Researcher: What surface does the binder cover on this target, an NAD-dependent epimerase/dehydratase domain-containing protein? Here are the sequences.

Target: MRVFVTGATGFIGMPTVRELIAAGHEVLGLARSDEGAQSLAAIGAEVQRGALEDLDSLQKGAAASDAVIHFAFIHDWSNFLASCETDRRAIEAIGSALAGSNKPFLATGGLAGLAPPGQLATEKDVIPSDFPFPRVSEQTTLALIPQGIRASVVRLPQVHDRARQGLITPLIETFRQNGACVYVGDGSNLWPAAHVLDVARLYRLAIEKGATDTAWHAVAEEGVAMRDIVETLGRRLDLPVRSILPDEAPTFFGRFAMFAGFDMRASSELTRQVLGWEPTGPGLIADLAQLKVVD

Starting minibinder: SGKMSVEELLAIRKVLMKPDPDLEEVEKLLIAFLEDLDNDDDGDDDPDGMKALKMDILKRFTRIVYKNPQKFAPLFQ

Computed backbone of the complex, before any changes:
Amino acid sequence: MRVFVTGATGFIGMPTVRELIAAGHEVLGLARSDEGAQSLAAIGAEVQRGALEDLDSLQKGAAASDAVIHFAFIHDWSNFLASCETDRRAIEAIGSALAGSNKPFLATGGLAGLAPPGQLATEKDVIPSDFPFPRVSEQTTLALIPQGIRASVVRLPQVHDRARQGLITPLIETFRQNGACVYVGDGSNLWPAAHVLDVARLYRLAIEKGATDTAWHAVAEEGVAMRDIVETLGRRLDLPVRSILPDEAPTFFGRFAMFAGFDMRASSELTRQVLGWEPTGPGLIADLAQLKVVD
Amino acid sequence: SGKMSVEELLAIRKVLMKPDPDLEEVEKLLIAFLEDLDNDDDGDDDPDGMKALKMDILKRFTRIVYKNPQKFAPLFQ
Repeated sequence: MRVFVTGATGFIGMPTVRELIAAGHEVLGLARSDEGAQSLAAIGAEVQRGALEDLDSLQKGAAASDAVIHFAFIHDWSNFLASCETDRRAIEAIGSALAGSNKPFLATGGLAGLAPPGQLATEKDVIPSDFPFPRVSEQTTLALIPQGIRASVVRLPQVHDRARQGLITPLIETFRQNGACVYVGDGSNLWPAAHVLDVARLYRLAIEKGATDTAWHAVAEEGVAMRDIVETLGRRLDLPVRSILPDEAPTFFGRFAMFAGFDMRASSELTRQVLGWEPTGPGLIADLAQLKVVD
Repeated sequence: SGKMSVEELLAIRKVLMKPDPDLEEVEKLLIAFLEDLDNDDDGDDDPDGMKALKMDILKRFTRIVYKNPQKFAPLFQ
């Protein structure tokens, strides 16, 4: 099939484009820059020039394709509300181009907040509706289903390789600046994880299945303990490791203090059963032990 | 957006000091506060003791966030 991919030059996007092409699909990748366009062309993708803010480019790419995978989101805290609105409009523009087509549309969601604290989140859990959320990517995507679109979300954990590891990467800079790697309390809070190539294969399997379910969990490891993450980083970075009190967390983590103690444990049992998805990549700790450090 | 003034930061702290603050109001203030933190230059001087005030506010937000993870965790996805 021909698949339109936003965020195609990103950390997860580029491996997913490669996975789709290797499986015999055609890819139309959204590229904002000349460099991005050249990178996509070099691996055999076609290019739609545009941006998330350029709704016409999104509609053209979606209309020219049999399916859509939407990775792009602007992670810019300096303009967080504007970034959330841009993503909502992008999803709605793609949806308008796909309306009535029954074409598959995969967007990206997260695992945090799906289940009560300490409970394992499943694909059947939904984001609570008690409070308005400014980031409504999953809800906006699923609202397309009554418009005759086969829409679903892939909920991402800590997606990693030896160079990048989701929310952990910014913590590395904080630990170096403070001269210590730290975890809160006993560090028993769990972060789910999956290798980036396993995640790319999940997107391919889900789009080939025709987006038959509403949520997919890209979870290879249901939960990696923060203490294990931090101890591995301490050895890799040659920094001391210690436990800190919850009230000290902002001193060491700054703005990241708010998620450093979250437990986000999640299952992918249903996703593995429905898609036949089987992760084969290294675990998060193995990648962190071989972390590529740039001075 | 611009940097927050001392008056704006003190107003945020007053909301967070309530025994049962409105979580919808807390969320709006948290987003604005995080935007202000990301707009700061690293290594700026602290001419009005603003670093200490921002740290106290960050600690107060953190306590509220940890008590209400289903409300606030999606902001970090």

Modeller: A largely hydrophobic one, spanning target W77 to L81, the loops around G113 and F133, and the stretch from D247 to F262. The binder meets it with helices 2, 3 and 4 and its tail. Every structure and outcome here is a model's prediction, with no laboratory measurement behind it.

Researcher: What does I31→V do in binder helix 2?

Modeller: It is predicted to be neutral. Isoleucine rests against target F80, L81 and P134, while the shorter valine only grazes L81. Binder D38 gains hydrogen bonds to the nearby target backbone, which may compensate. The start remains the running best.

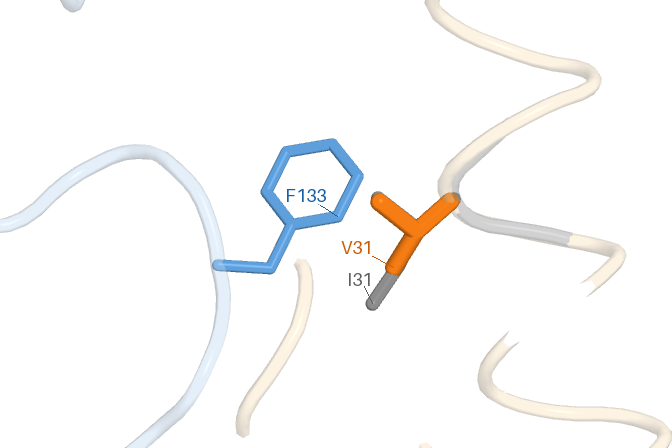
I31→V near target F133, with the old binder overlaid on the new pose: old side chain gray, new orange, target blue. Throughout, dashed lines are the polar contacts of just the one model drawn; the description keeps to bonds found in a majority of the models.

Researcher: And L23→E + L58→I + Q70→R + L75→K?

Modeller: Predicted binding is greatly reduced, and the model cannot place this mutant reliably. Binder L23 had no stable contact, L58 lay on target P250 and G254, Q70 on G113 and A115, and L75 on F80 and P134. Putting lysine on that last hydrophobic patch could be costly, but the mutations cannot be judged separately. None is kept.

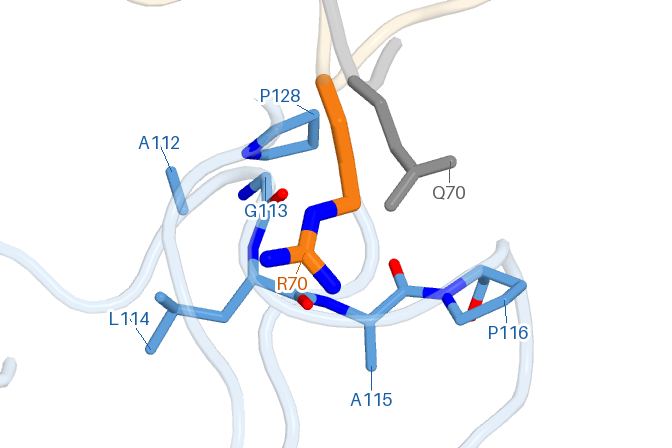
Q70→R overlaid on the earlier pose, with target A112 to P116 and P128.

Researcher: What about L58→W in helix 3?

Modeller: Predicted binding is essentially unchanged. Tryptophan keeps target P250, reaches R255 and M258, and hydrogen-bonds to the G254 backbone. Meanwhile binder L30 loses target M258 and binder M55 loses target P250, so the large ring may simply trade contacts with its neighbours. Leucine stays.

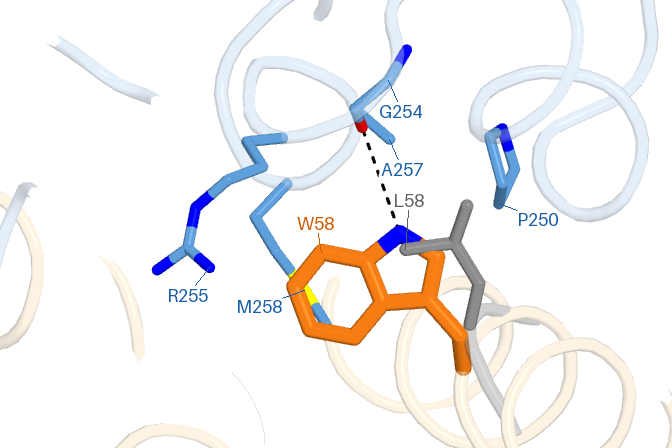
L58→W with target P250, G254, R255 and M258.

Researcher: How does E27→D + E35→D + D38→F + F76→R fare?

Modeller: It is inferior by the score, and the pose shifts. Binder D27 loses a faint touch on target P132 to P134, and D35 lacks glutamate's hydrogen bond to the target L81 backbone. Binder F38 lies against target W77, F80 and R255 but cannot form aspartate's salt bridge to R255. Binder F76 contacted target W77, M258, F259 and F262, whereas arginine retains just F259. Any of these could contribute, and the set is dropped.

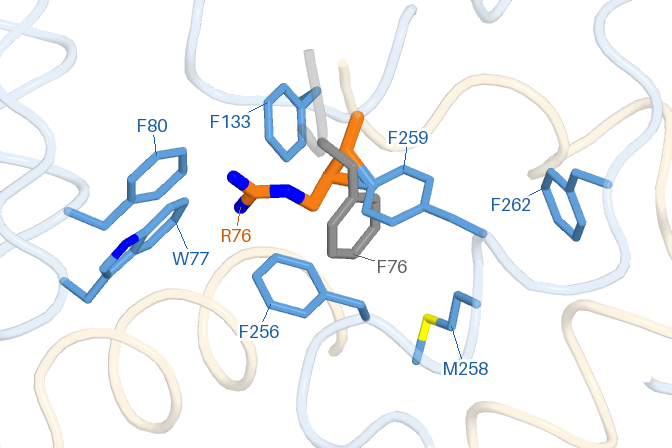
F76→R with target W77, M258, F259 and F262.

Researcher: And Q70→R alone, in helix 4?

Modeller: That mutant is expected to be a stronger binder and becomes the running best. Glutamine merely rested on target G113 and A115. Arginine lies along A115 and P116 and hydrogen-bonds to the backbone of G113 and L114. Its length and hydrogen-bond donors probably suit the loop's carbonyls. So this mutation alone does not account for the earlier mutant that contained it.

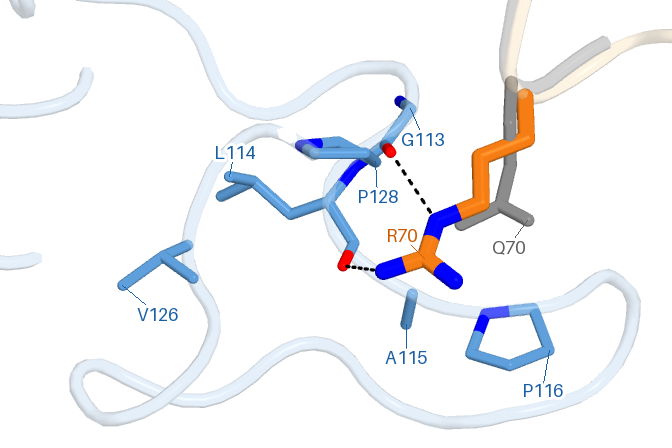
Q70→R with target G113, L114, A115 and P116.

Researcher: What happens with E24→A + E35→Y + P74→L + L75→R?

Modeller: Predicted binding is reduced. Binder A24 loses glutamate's contact with target P132, and Y35 touches target L81 without the former hydrogen bonds to the F80 and L81 backbone. Binder P74 fitted against target A112, G113 and F133, but leucine only brushes A112. Arginine at binder position 75 leaves target F80 and P134 for F131. Both polar and nonpolar contacts suffer, with no single culprit identifiable, and the running best stands.

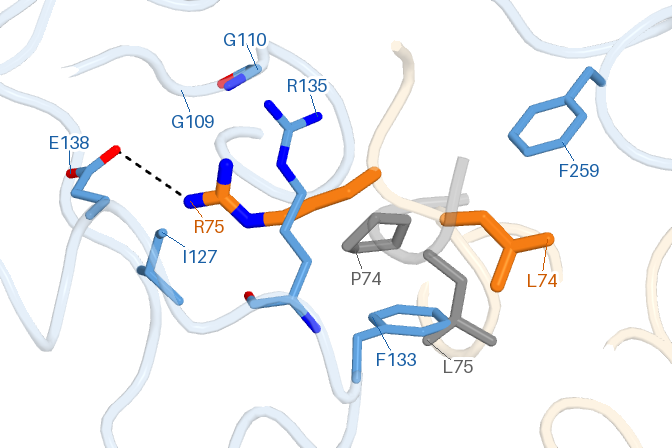
L75→R + P74→L, with the old binder overlaid on the new pose, near target G110, F133, R135 and F259.

Researcher: What does Y66→W do in helix 3?

Modeller: It is predicted to be beneficial and is carried forward. Tyrosine contacted target M258 and G261 and hydrogen-bonded to the A257 and G261 backbone. Tryptophan bonds to the A257 and M258 backbone and extends to V184, P246 and A249. The larger ring seems to cover hydrophobic surface that tyrosine left open.

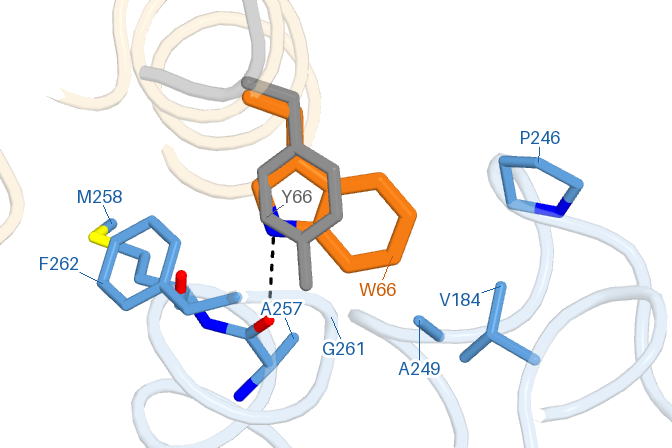
Y66→W with target V184, P246, A249, A257, M258 and G261.

Researcher: And R70→Y?

Modeller: We should expect a weaker binder, so arginine stays. Tyrosine spreads over target G113, A115 to P117 and P128, but the hydrogen bonds to the G113 and L114 backbone vanish. Glutamine lacked them too, suggesting that this loop values those bonds over extra packing.

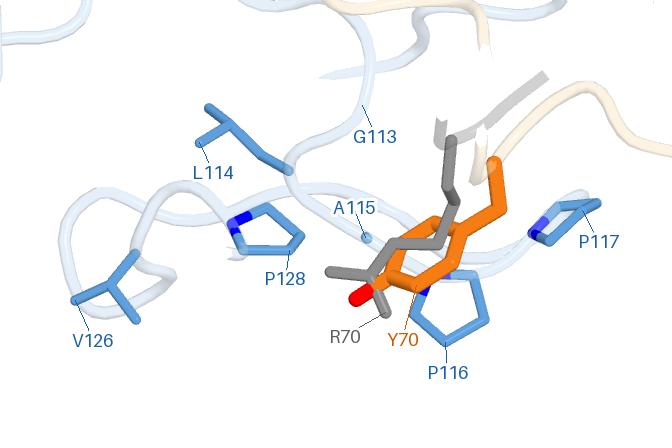
R70→Y with target G113 to P117 and P128.

Researcher: What about E24→K + E27→Q + L34→Q + D38→A in helix 2?

Modeller: This mutant is superior by the score and takes over as the running best. Both binder glutamates only skimmed the target loop around P132. Now K24 rests on target F131 and P132, while Q27 touches F131 and hydrogen-bonds to the P132 backbone. Binder Q34 keeps leucine's contact with target W77 and adds a bond to the R255 backbone. Binder A38 still touches target W77 and S78, giving up a hydrogen bond to S78 and the salt bridge to R255, but also removing a negative charge beside target D76. Less repulsion near target D76 and D130 may help, though the credit belongs to the whole set.

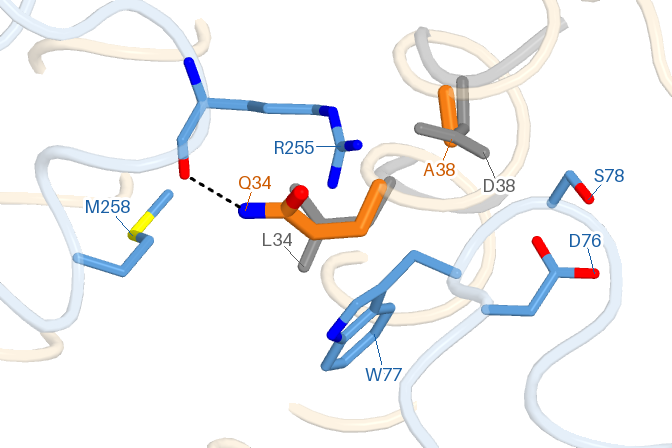
D38→A + L34→Q with target D76, W77, S78 and R255.

Researcher: How about L30→I, in the same helix?

Modeller: The score rates it about equal. Either isomer supplies a similar hydrophobic surface to target M258, and the small contact changes elsewhere appear to cancel. Leucine is retained.

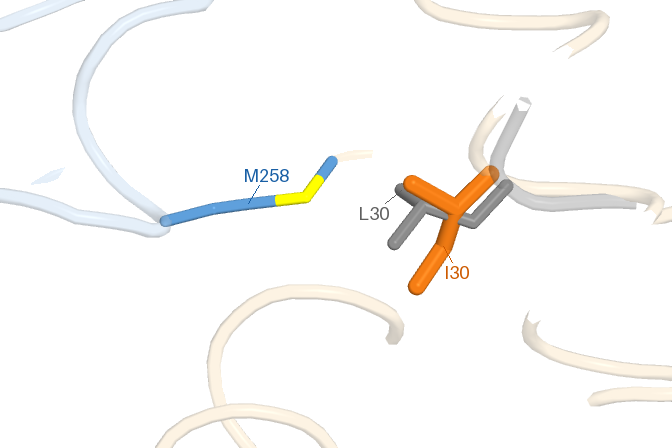
L30→I beside target M258.

Researcher: And E35→D + T62→N + W66→F + A73→I?

Modeller: That is predicted to be strongly deleterious and is set aside. No trustworthy pose emerges, so I can only reason from the old contacts. Shortening binder E35 could break its bonds to the target F80 and L81 backbone, and asparagine may fit target P250 and A257 less well than T62. Phenylalanine lacks W66's ring hydrogen-bond donor, and isoleucine might crowd target A112 and F262, where binder A73 sits. Which matters most is unresolved.

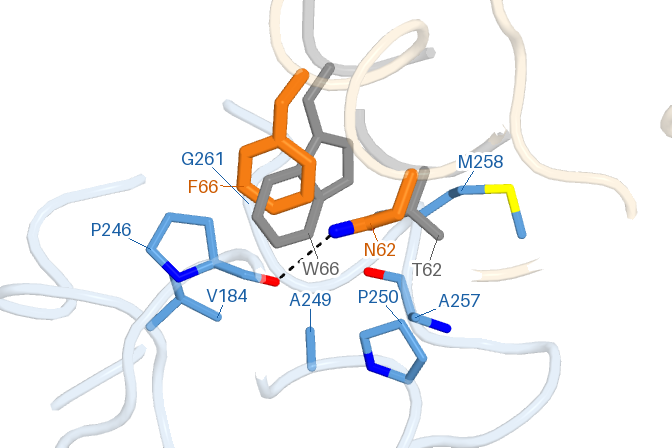
W66→F + T62→N with target V184, P246, P250, A257 and G261.

Researcher: What does F61→E do in helix 3?

Modeller: It is predicted to be neutral, and the running best holds. Glutamate touches target M258 as phenylalanine did, perhaps through its methylene groups while the charge stays in water.

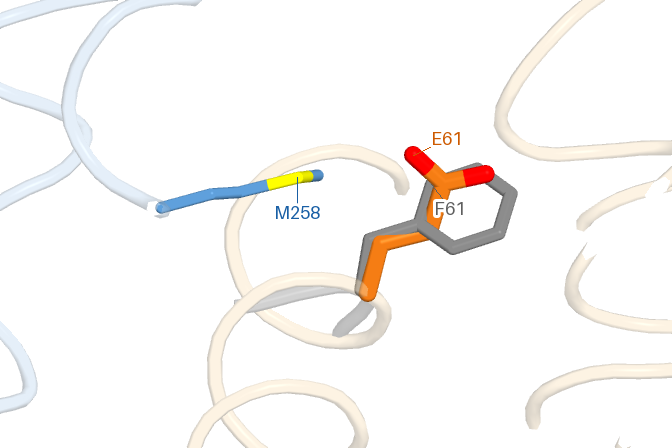
F61→E beside target M258.

Researcher: And F76→R alone, in the binder's tail?

Modeller: This is expected to be a much weaker binder. Phenylalanine nestles among target W77, M258, F259 and F262, and arginine keeps only W77. Binder K71 gains a salt bridge to target D130, apparently too little to make up for it. Both mutants with R76 lose most of that packing, suggesting that the cluster wants a nonpolar partner. Phenylalanine stays.

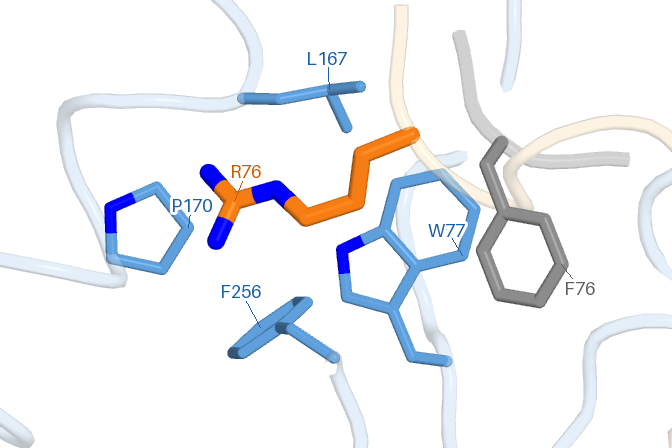
F76→R, with the old binder overlaid on the new pose, near target W77, L167, P170 and F256.

Researcher: What about F61→L?

Modeller: Predicted binding is about the same, so it is not adopted. Leucine also touches target M258. With aromatic, aliphatic and acidic residues all tolerated, this binder position looks permissive.

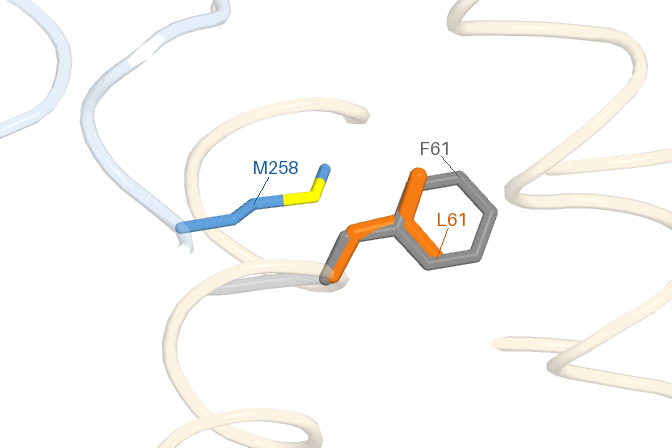
F61→L beside target M258.

Researcher: And Q77→E at the binder's C terminus?

Modeller: It is roughly level by the score. Glutamine contacts target F73 and G110 and hydrogen-bonds to the L111 backbone. Glutamate loses F73 but adds a bond to the A112 backbone, while its own backbone bonds to target H75 and R135. The contacts do not explain why this brings no gain. Glutamine stays.

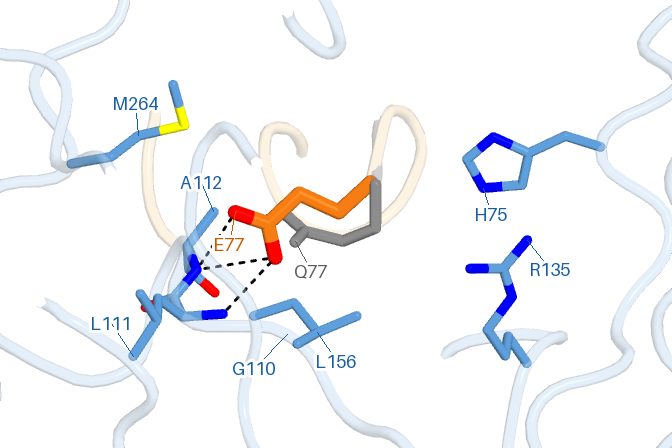
Q77→E with target H75, G110, L111, A112 and R135.

Researcher: Which design is best overall?

Modeller: The one carrying E24→K + E27→Q + L34→Q + D38→A + Y66→W + Q70→R. It is expected to be a much stronger binder than the start, and its interface is predicted with confidence.

Final minibinder: SGKMSVEELLAIRKVLMKPDPDLKEVQKLLIAFQEDLANDDDGDDDPDGMKALKMDILKRFTRIVWKNPRKFAPLFQ

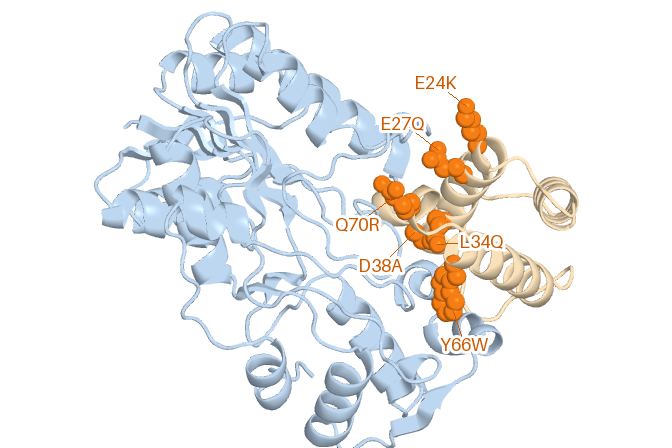
The whole final complex, target pale blue and binder pale orange, with side chains that differ from the start as orange spheres.

Researcher: So what does this target want from a binder?

Modeller: The predictions favor hydrophobic anchors combined with hydrogen bonds to the target's backbone. The clearest binder positions are F76, an aromatic ring among target W77, M258, F259 and F262; W66, a large ring reaching target V184, P246 and A249; and R70, a long donor for the target G113 and L114 backbone. A less acidic helix 2, with K24, Q27, Q34 and A38, is favored as a group. Binder positions 30, 31, 58, 61 and 77 tolerate the replacements tried, without predicted gain.

The predictions argue against arginine at binder position 76 and tyrosine at 70. More tentatively, since these changes only come in combinations, avoid a positive charge in place of binder L75, replacing E35, or disturbing T62, A73 and P74.